# Mutating a nanobody against a START-like domain protein

The target is a START-like domain-containing protein from Flavobacteriales, possibly one domain of a longer chain, and the binder is a nanobody.

Target sequence: MIVMVKFELEYPVKSSVKVLYDSLIDSSKLTEWFCDEITLYDNGKKMEFFWEGSGQLASIVGKKDKQFIRFQWDDDEDDTYFEMRIQIDEITNDVALLITDFAEEDEVEESKMLWDNQIRDLFITLGA

Starting nanobody, numbered sequentially along the chain: EVQLVESGGGLVQAGGSLRLSCVASGIIGYKASFAWYRQPPGNERDWVATINPLGKNYADSVKGRFTVSRDNAKNTLYLQMNSLEPEDTATYYCWDYKNQIWGQGTLVTVSS

Here is the predicted structure of the unmutated complex.
Amino acid sequence: MIVMVKFELEYPVKSSVKVLYDSLIDSSKLTEWFCDEITLYDNGKKMEFFWEGSGQLASIVGKKDKQFIRFQWDDDEDDTYFEMRIQIDEITNDVALLITDFAEEDEVEESKMLWDNQIRDLFITLGA
Amino acid sequence: EVQLVESGGGLVQAGGSLRLSCVASGIIGYKASFAWYRQPPGNERDWVATINPLGKNYADSVKGRFTVSRDNAKNTLYLQMNSLEPEDTATYYCWDYKNQIWGQGTLVTVSS
């Protein structure tokens, strides 16, 4: 039995909430940082993300405007997901992007490094 | 020229495990996508598993038994095969989506 481990990452971001959230939910924005190409299905409730022609289908299983979006890969068991959430510090008003994901126990550190690279690309697109 | 070299194949009894490796002759970028295929004797190559930046996909026949992974520092892809069955007997190949090249293959034989 493979054990999936939940992990969270936090990234401070210099962006308005609206601009950041648009980059998380808009398929044309996601192709600037997250993947190469997206195909939409089910009236936009499903996205197939492509990397170098390799596709992986996910369902949007939750979202709330300017707060978060949550995806579940169609191949995964129902109890895992990945989530991108915007958090605003109540005192400083600093904006952060919180990532929640799952990985096999021995792959958590590599998964975190992959997220670091993806978020670096996101921050580049936000600063251009 | 990019090359892929598979290794780790051999003879194993049903119920056993085996780990295959695929070494790439170049730096694997974090957005690189790779796959494992297998060709049973006298048959066509069948897709087994794919790994891309944030996801893995598996053929139904191997879900729960096989795990694909990568070690970018070593330019190496892995296929961990557990609970092997005689129908898993095949030559296993890795595939580079970007360069569209195959490795030479490594033979896995699962005895009853």

The target's site combines helical residues (E110, L114, W115, N117, Q118, D121), strand residues (W51, S54, G55, Q56, W73) and loop residues (W33, F34, E52, D75, E107). It offers aromatic and aliphatic surface alongside several acidic side chains.

All structures and binding changes here came from computer predictions, not measurements. Each mutant was built from and compared with the best design so far, called the template.

## K31T + Y97D

This mutant scored below the starting template. In CDR1, K31 had formed a salt bridge with target D121 and a hydrogen bond to the backbone of target W33; in CDR3, Y97 had rested against target S54. The mutant could not be placed reliably. Threonine lacks lysine's reach and charge, and aspartate brings acid toward an acidic site, so either could have been responsible.

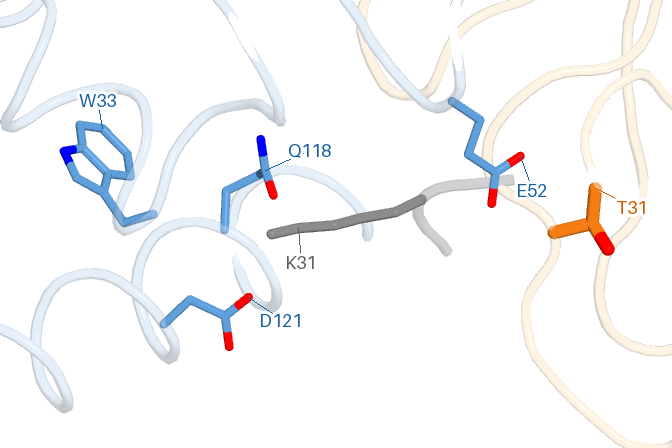
K31T, overlaid on the template's pose, with the old side chain gray, the new one orange and target W33, E52, Q118 and D121 blue. These views use one predicted model apiece and draw its polar contacts as dashes; the description keeps to bonds found in a majority of the models.

## G55L + Y97E

The pair was predicted to weaken binding. G55 in CDR2 had only grazed target Q56, and Y97 had leaned on target S54. No dependable pose emerged. Leucine may have restricted a loop that needed glycine's flexibility, or glutamate may have been repelled by target E52.

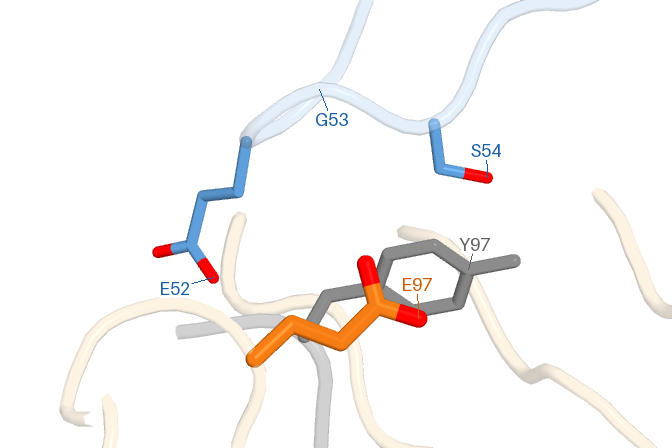
Y97E beside target E52, G53 and S54.

## S33W + P53M

These mutations were expected to reduce affinity. S33 in CDR1 had hydrogen-bonded to the backbone of target W51 and, through its own backbone, to target E52. P53 in CDR2 had lain against the same tryptophan. The mutant's placement was uncertain, but larger side chains could plausibly crowd such a close fit.

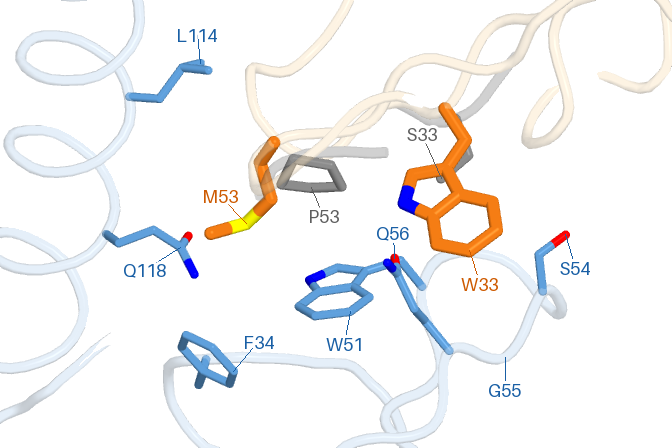
S33W + P53M among target F34, W51, S54, Q56 and L114.

## K56R + N57T

This CDR2 pair scored level with the template, which was retained. Arginine kept lysine's salt bridge with target E107 and its backbone hydrogen bond to target Q56, as suits an exchange that conserves charge. T57 gave up asparagine's hydrogen bond to the backbone of target G55 and touched target D75 instead. Binder S69 and N72 also met target E107 and E110, respectively, without a net benefit.

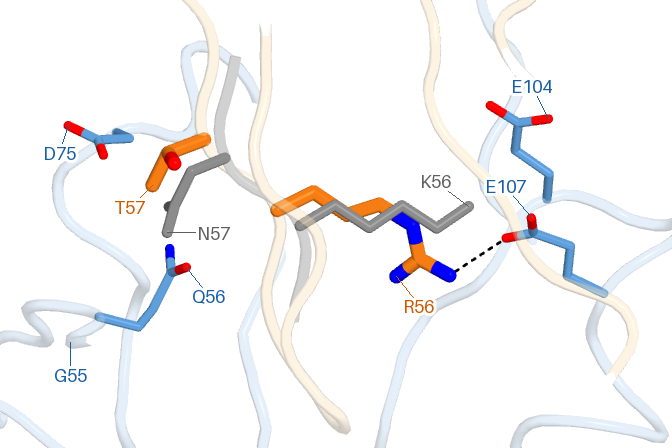
K56R + N57T near target G55, Q56, D75 and E107.

## Y30I + Y97S

Together these were predicted to destabilize the complex. Y30 in CDR1 had stretched across target L114, N117 and Q118 and hydrogen-bonded to target D121. Isoleucine has neither that broad ring nor its hydroxyl, while serine removed the ring that had touched target S54. Without a trustworthy pose, the two effects could not be separated.

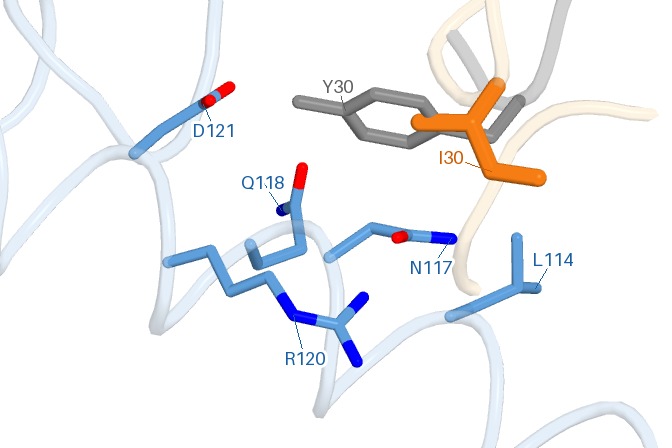
Y30I next to target L114, N117, Q118 and D121.

## Y30L + K31Y

The mutant fell below the template in score. Both CDR1 residues had engaged target D121, Y30 by a hydrogen bond and K31 by a salt bridge. Leucine cannot make the first, nor tyrosine the second. Lost polar anchoring is a reasonable inference, although the binding geometry remained unresolved.

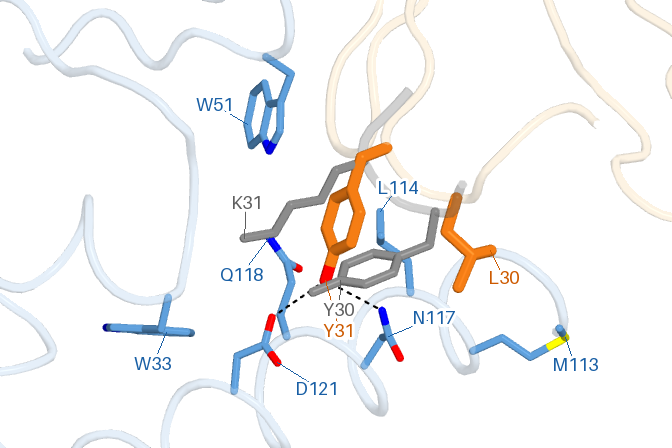
Y30L + K31Y with target W33, W51, L114, Q118 and D121.

## Y30F + T50W

This combination was predicted to diminish binding, and it yielded no convincing pose. Phenylalanine retained the ring of Y30 but not the hydroxyl suited to target D121. T50 in CDR2 had just brushed target S54, and tryptophan may have been too large there. The pairing left the hydroxyl's own value unknown.

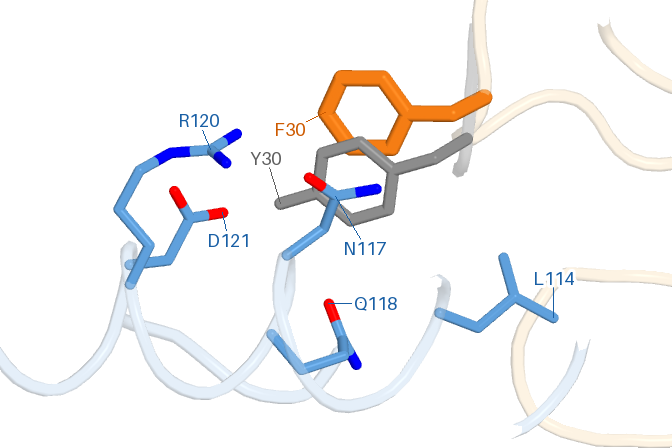
Y30F, superimposed on the template's pose, by target L114, N117, Q118 and D121.

## S33Y + K56R

Affinity was expected to drop with this pair, and the complex could not be modelled with confidence. K56R had earlier preserved the salt bridge to target E107, so suspicion fell mainly on S33Y. Like tryptophan, tyrosine probably needed more room than was available where serine had met the backbone of target W51.

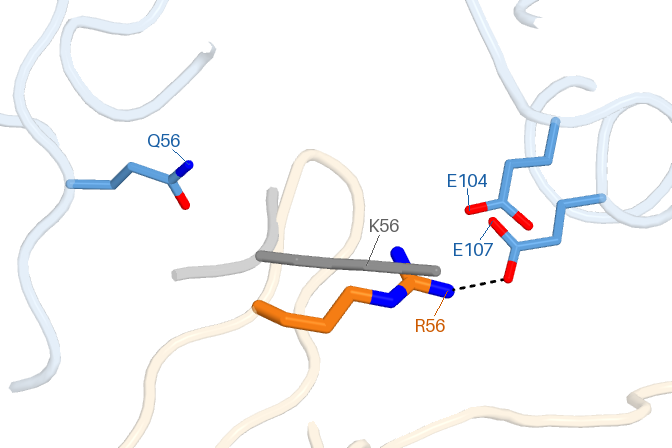
K56R alongside target Q56, E104 and E107.

## N52E + L54P

These CDR2 mutations scored below the template. Binder N52 had contacted target W51 and hydrogen-bonded to target S54, while binder L54 had nestled against target F34 and W115. No clear pose was found. Glutamate's side chain lacks asparagine's hydrogen-bond donor, and proline may have bent the loop or withdrawn it from the aromatic surface.

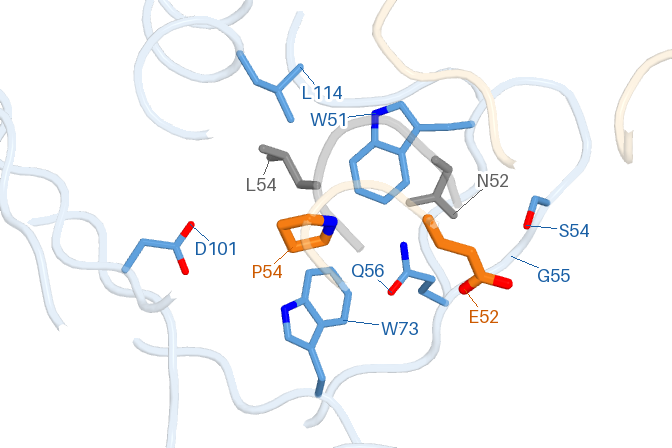
N52E + L54P amid target W51, S54, Q56, W73 and L114.

## K31Y + P53M

Weaker binding was predicted for this mutant. Tyrosine removed the charge that had paired with target D121, and methionine replaced the rigid proline ring beside target W51. Each had already appeared in a lower-scoring pair, and with the pose again uncertain, neither could be singled out.

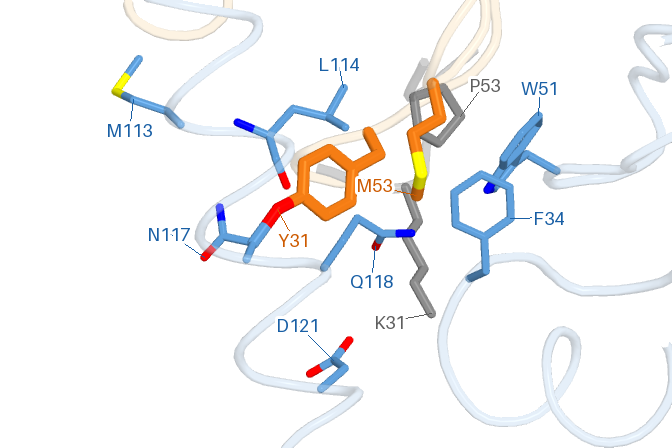
K31Y + P53M facing target F34, W51, L114 and D121.

## K56I + N57Q

This pair was predicted to destabilize the complex. Isoleucine could not maintain lysine's salt bridge with target E107, and the longer glutamine may have misplaced the amide that had bonded to the backbone of target G55. These remained chemical inferences, because the mutant had no reliable placement.

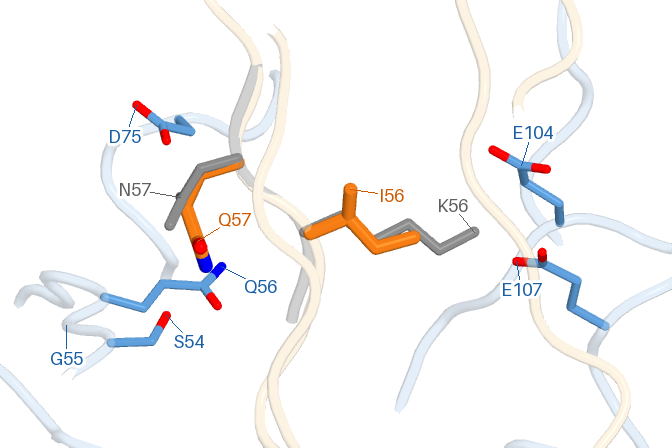
K56I + N57Q, laid over the template's pose, near target G55, Q56, D75 and E107.

## T50R + P53L

The two mutations were expected to reduce affinity. Arginine put a long, charged chain where T50 had scarcely reached target S54, and leucine replaced the proline against target W51. The pose was indeterminate. As with methionine, a hydrophobic replacement may not have supplied the loop shape that proline gave.

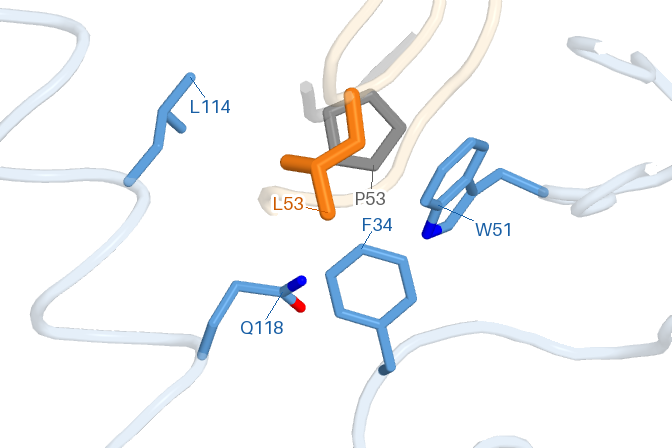
P53L with target F34, W51, L114 and Q118.

## L54H + Y97A

This mutant was predicted to strengthen binding greatly and became the new template. Leucine in CDR2 had touched target F34 and W115. Histidine kept those contacts, extended to target W51, W73, L114 and Q118, and hydrogen-bonded to Q118. Binder P53 also gained contact with target L114. A flat ring bearing polar nitrogens seems well matched to an aromatic pocket with a glutamine at its edge.

In CDR3, alanine gave up tyrosine's contact with target S54 and only skimmed target E52. The contacts pointed to histidine as the main contributor, but neither mutation was tested alone.

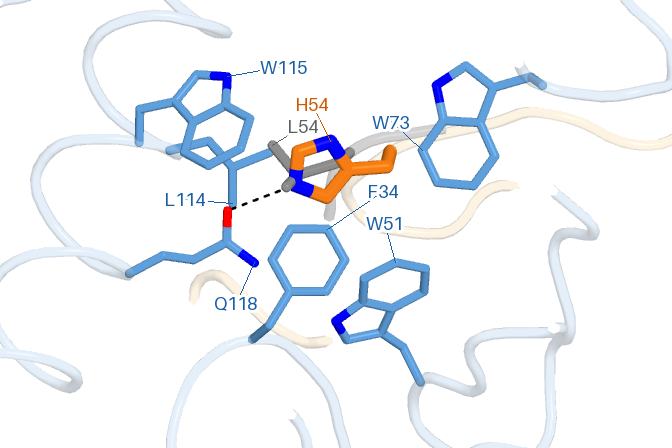
L54H surrounded by target F34, W51, W73, L114, W115 and Q118.

## Y30R + K98I

The pair scored far below the new template and gave no credible pose. Arginine might in principle pair with target D121, but it lacks the aromatic ring that had covered target L114, N117 and Q118. In CDR3, isoleucine removed a positive side chain that had lain against target E52. Either loss could have mattered.

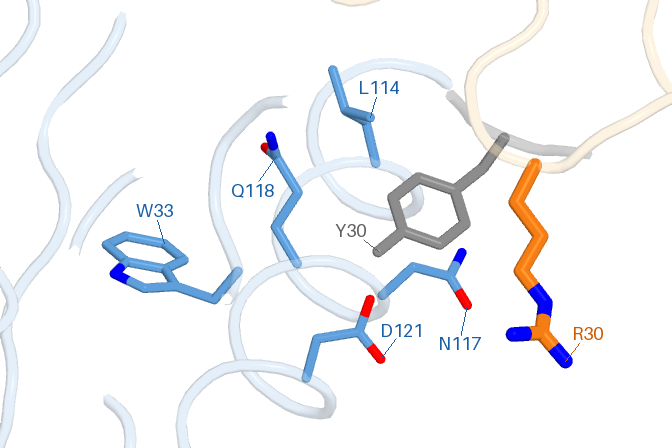
Y30R, placed on the template's pose, near target W33, L114, N117, Q118 and D121.

## G29D + S33T

These CDR1 mutations were predicted to boost binding, and both were carried into the template. Threonine kept serine's hydrogen bonds with target W51 and E52 and added contact with target S54. Its extra methyl group may have filled a gap too small for tryptophan or tyrosine. Neither glycine nor aspartate at binder position 29 touched the target consistently, so the contacts did not reveal that mutation's role. The gain came even though binder K31 lost its hydrogen bond to the backbone of target W33.

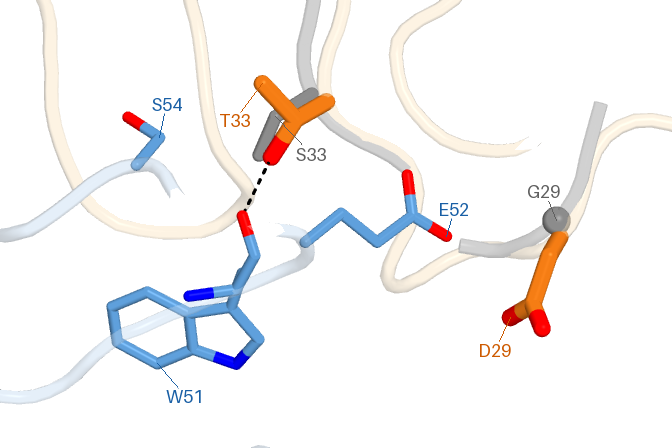
G29D + S33T, shown with target W51, E52 and S54.

## T33M + K56Y

This combination was expected to reduce affinity sharply. Methionine touched target E52 and S54 but lost threonine's hydrogen bonds with target W51 and E52. Tyrosine exchanged lysine's salt bridge with target E107 for a hydrogen bond, and binder N57 lost its hydrogen bond to target Q56. Binder D96 was no longer near the like-charged target E52, but that relief apparently could not offset the polar losses.

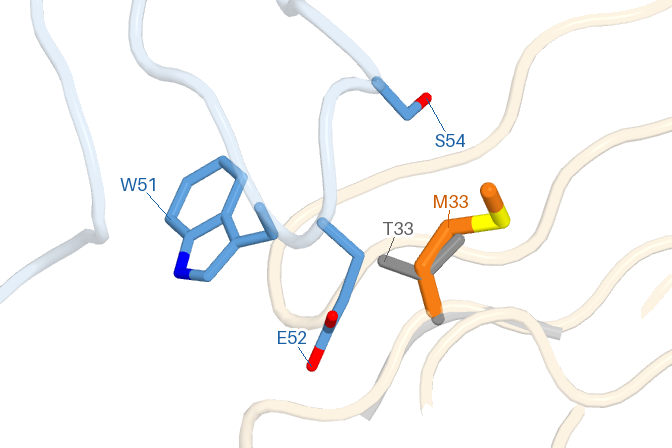
T33M against target W51, E52 and S54.

## N52S + A97K

The mutant was predicted to destabilize the complex substantially, so the template stood. In CDR2, serine still touched target W51 but lost asparagine's hydrogen bonds to target S54 and Q56. In CDR3, lysine lay against target E52, which alanine had hardly reached, and hydrogen-bonded to its backbone without forming a salt bridge. Binder T33 and R70 gained contacts with target E52 and E110, respectively. The missing amide bonds may have outweighed these additions, though a cost from lysine could not be excluded.

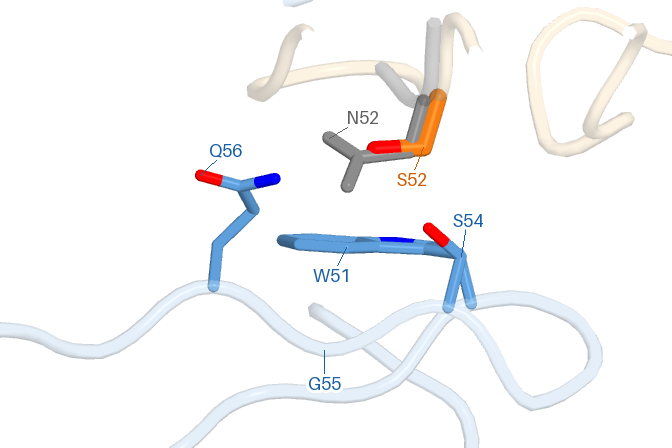
N52S beside target W51, S54, G55 and Q56.

## The final design

The best design was G29D + S33T + L54H + Y97A. It scored far above the starting nanobody, and its interface was predicted with confidence.

Final sequence: EVQLVESGGGLVQAGGSLRLSCVASGIIDYKATFAWYRQPPGNERDWVATINPHGKNYADSVKGRFTVSRDNAKNTLYLQMNSLEPEDTATYYCWDAKNQIWGQGTLVTVSS

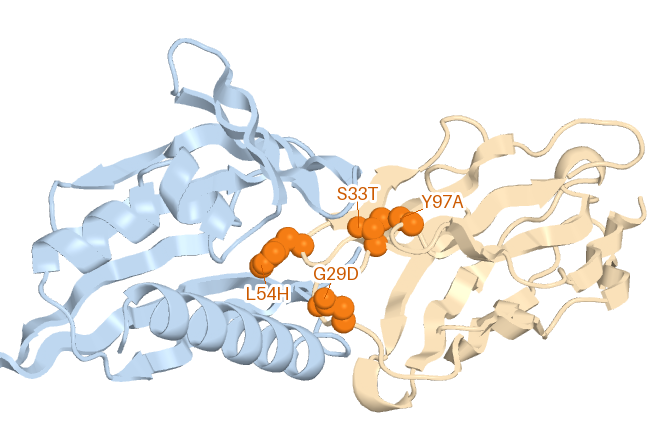
The final complex, with the target pale blue, the binder pale orange and the side chains that differ from the start as orange spheres.

## What this target wants from a binder

The predictions favored an interface carried mainly by CDR1 and CDR2, although paired mutations make each position's preference an inference. At its center, binder position 54 suited histidine, a polar ring that fitted among target F34, W51, W73, L114 and W115 and bonded to Q118. Beside it, binder P53 provided a rigid contact with target W51 and L114, and binder N52 an amide for target S54 and Q56.

In CDR1, the predictions favored tyrosine at position 30, lying along the target's helix and bonding to D121, and a small hydroxyl-bearing residue at 33, with threonine in the best design. Positive charges fitted where they met the target's acids: binder K31 at D121, lysine or arginine at binder position 56 at E107, and binder K98 near E52. Alanine sufficed at binder position 97, while the role of binder D29 remained unexplained.

The changes to avoid, on these predictions, were bulky residues at binder positions 33 and 50, replacement of Y30, N52 or P53, proline at 54, acids at 97, and removal of those positive charges. Extra contacts did not appear to compensate for losing well-placed hydrogen bonds and salt bridges.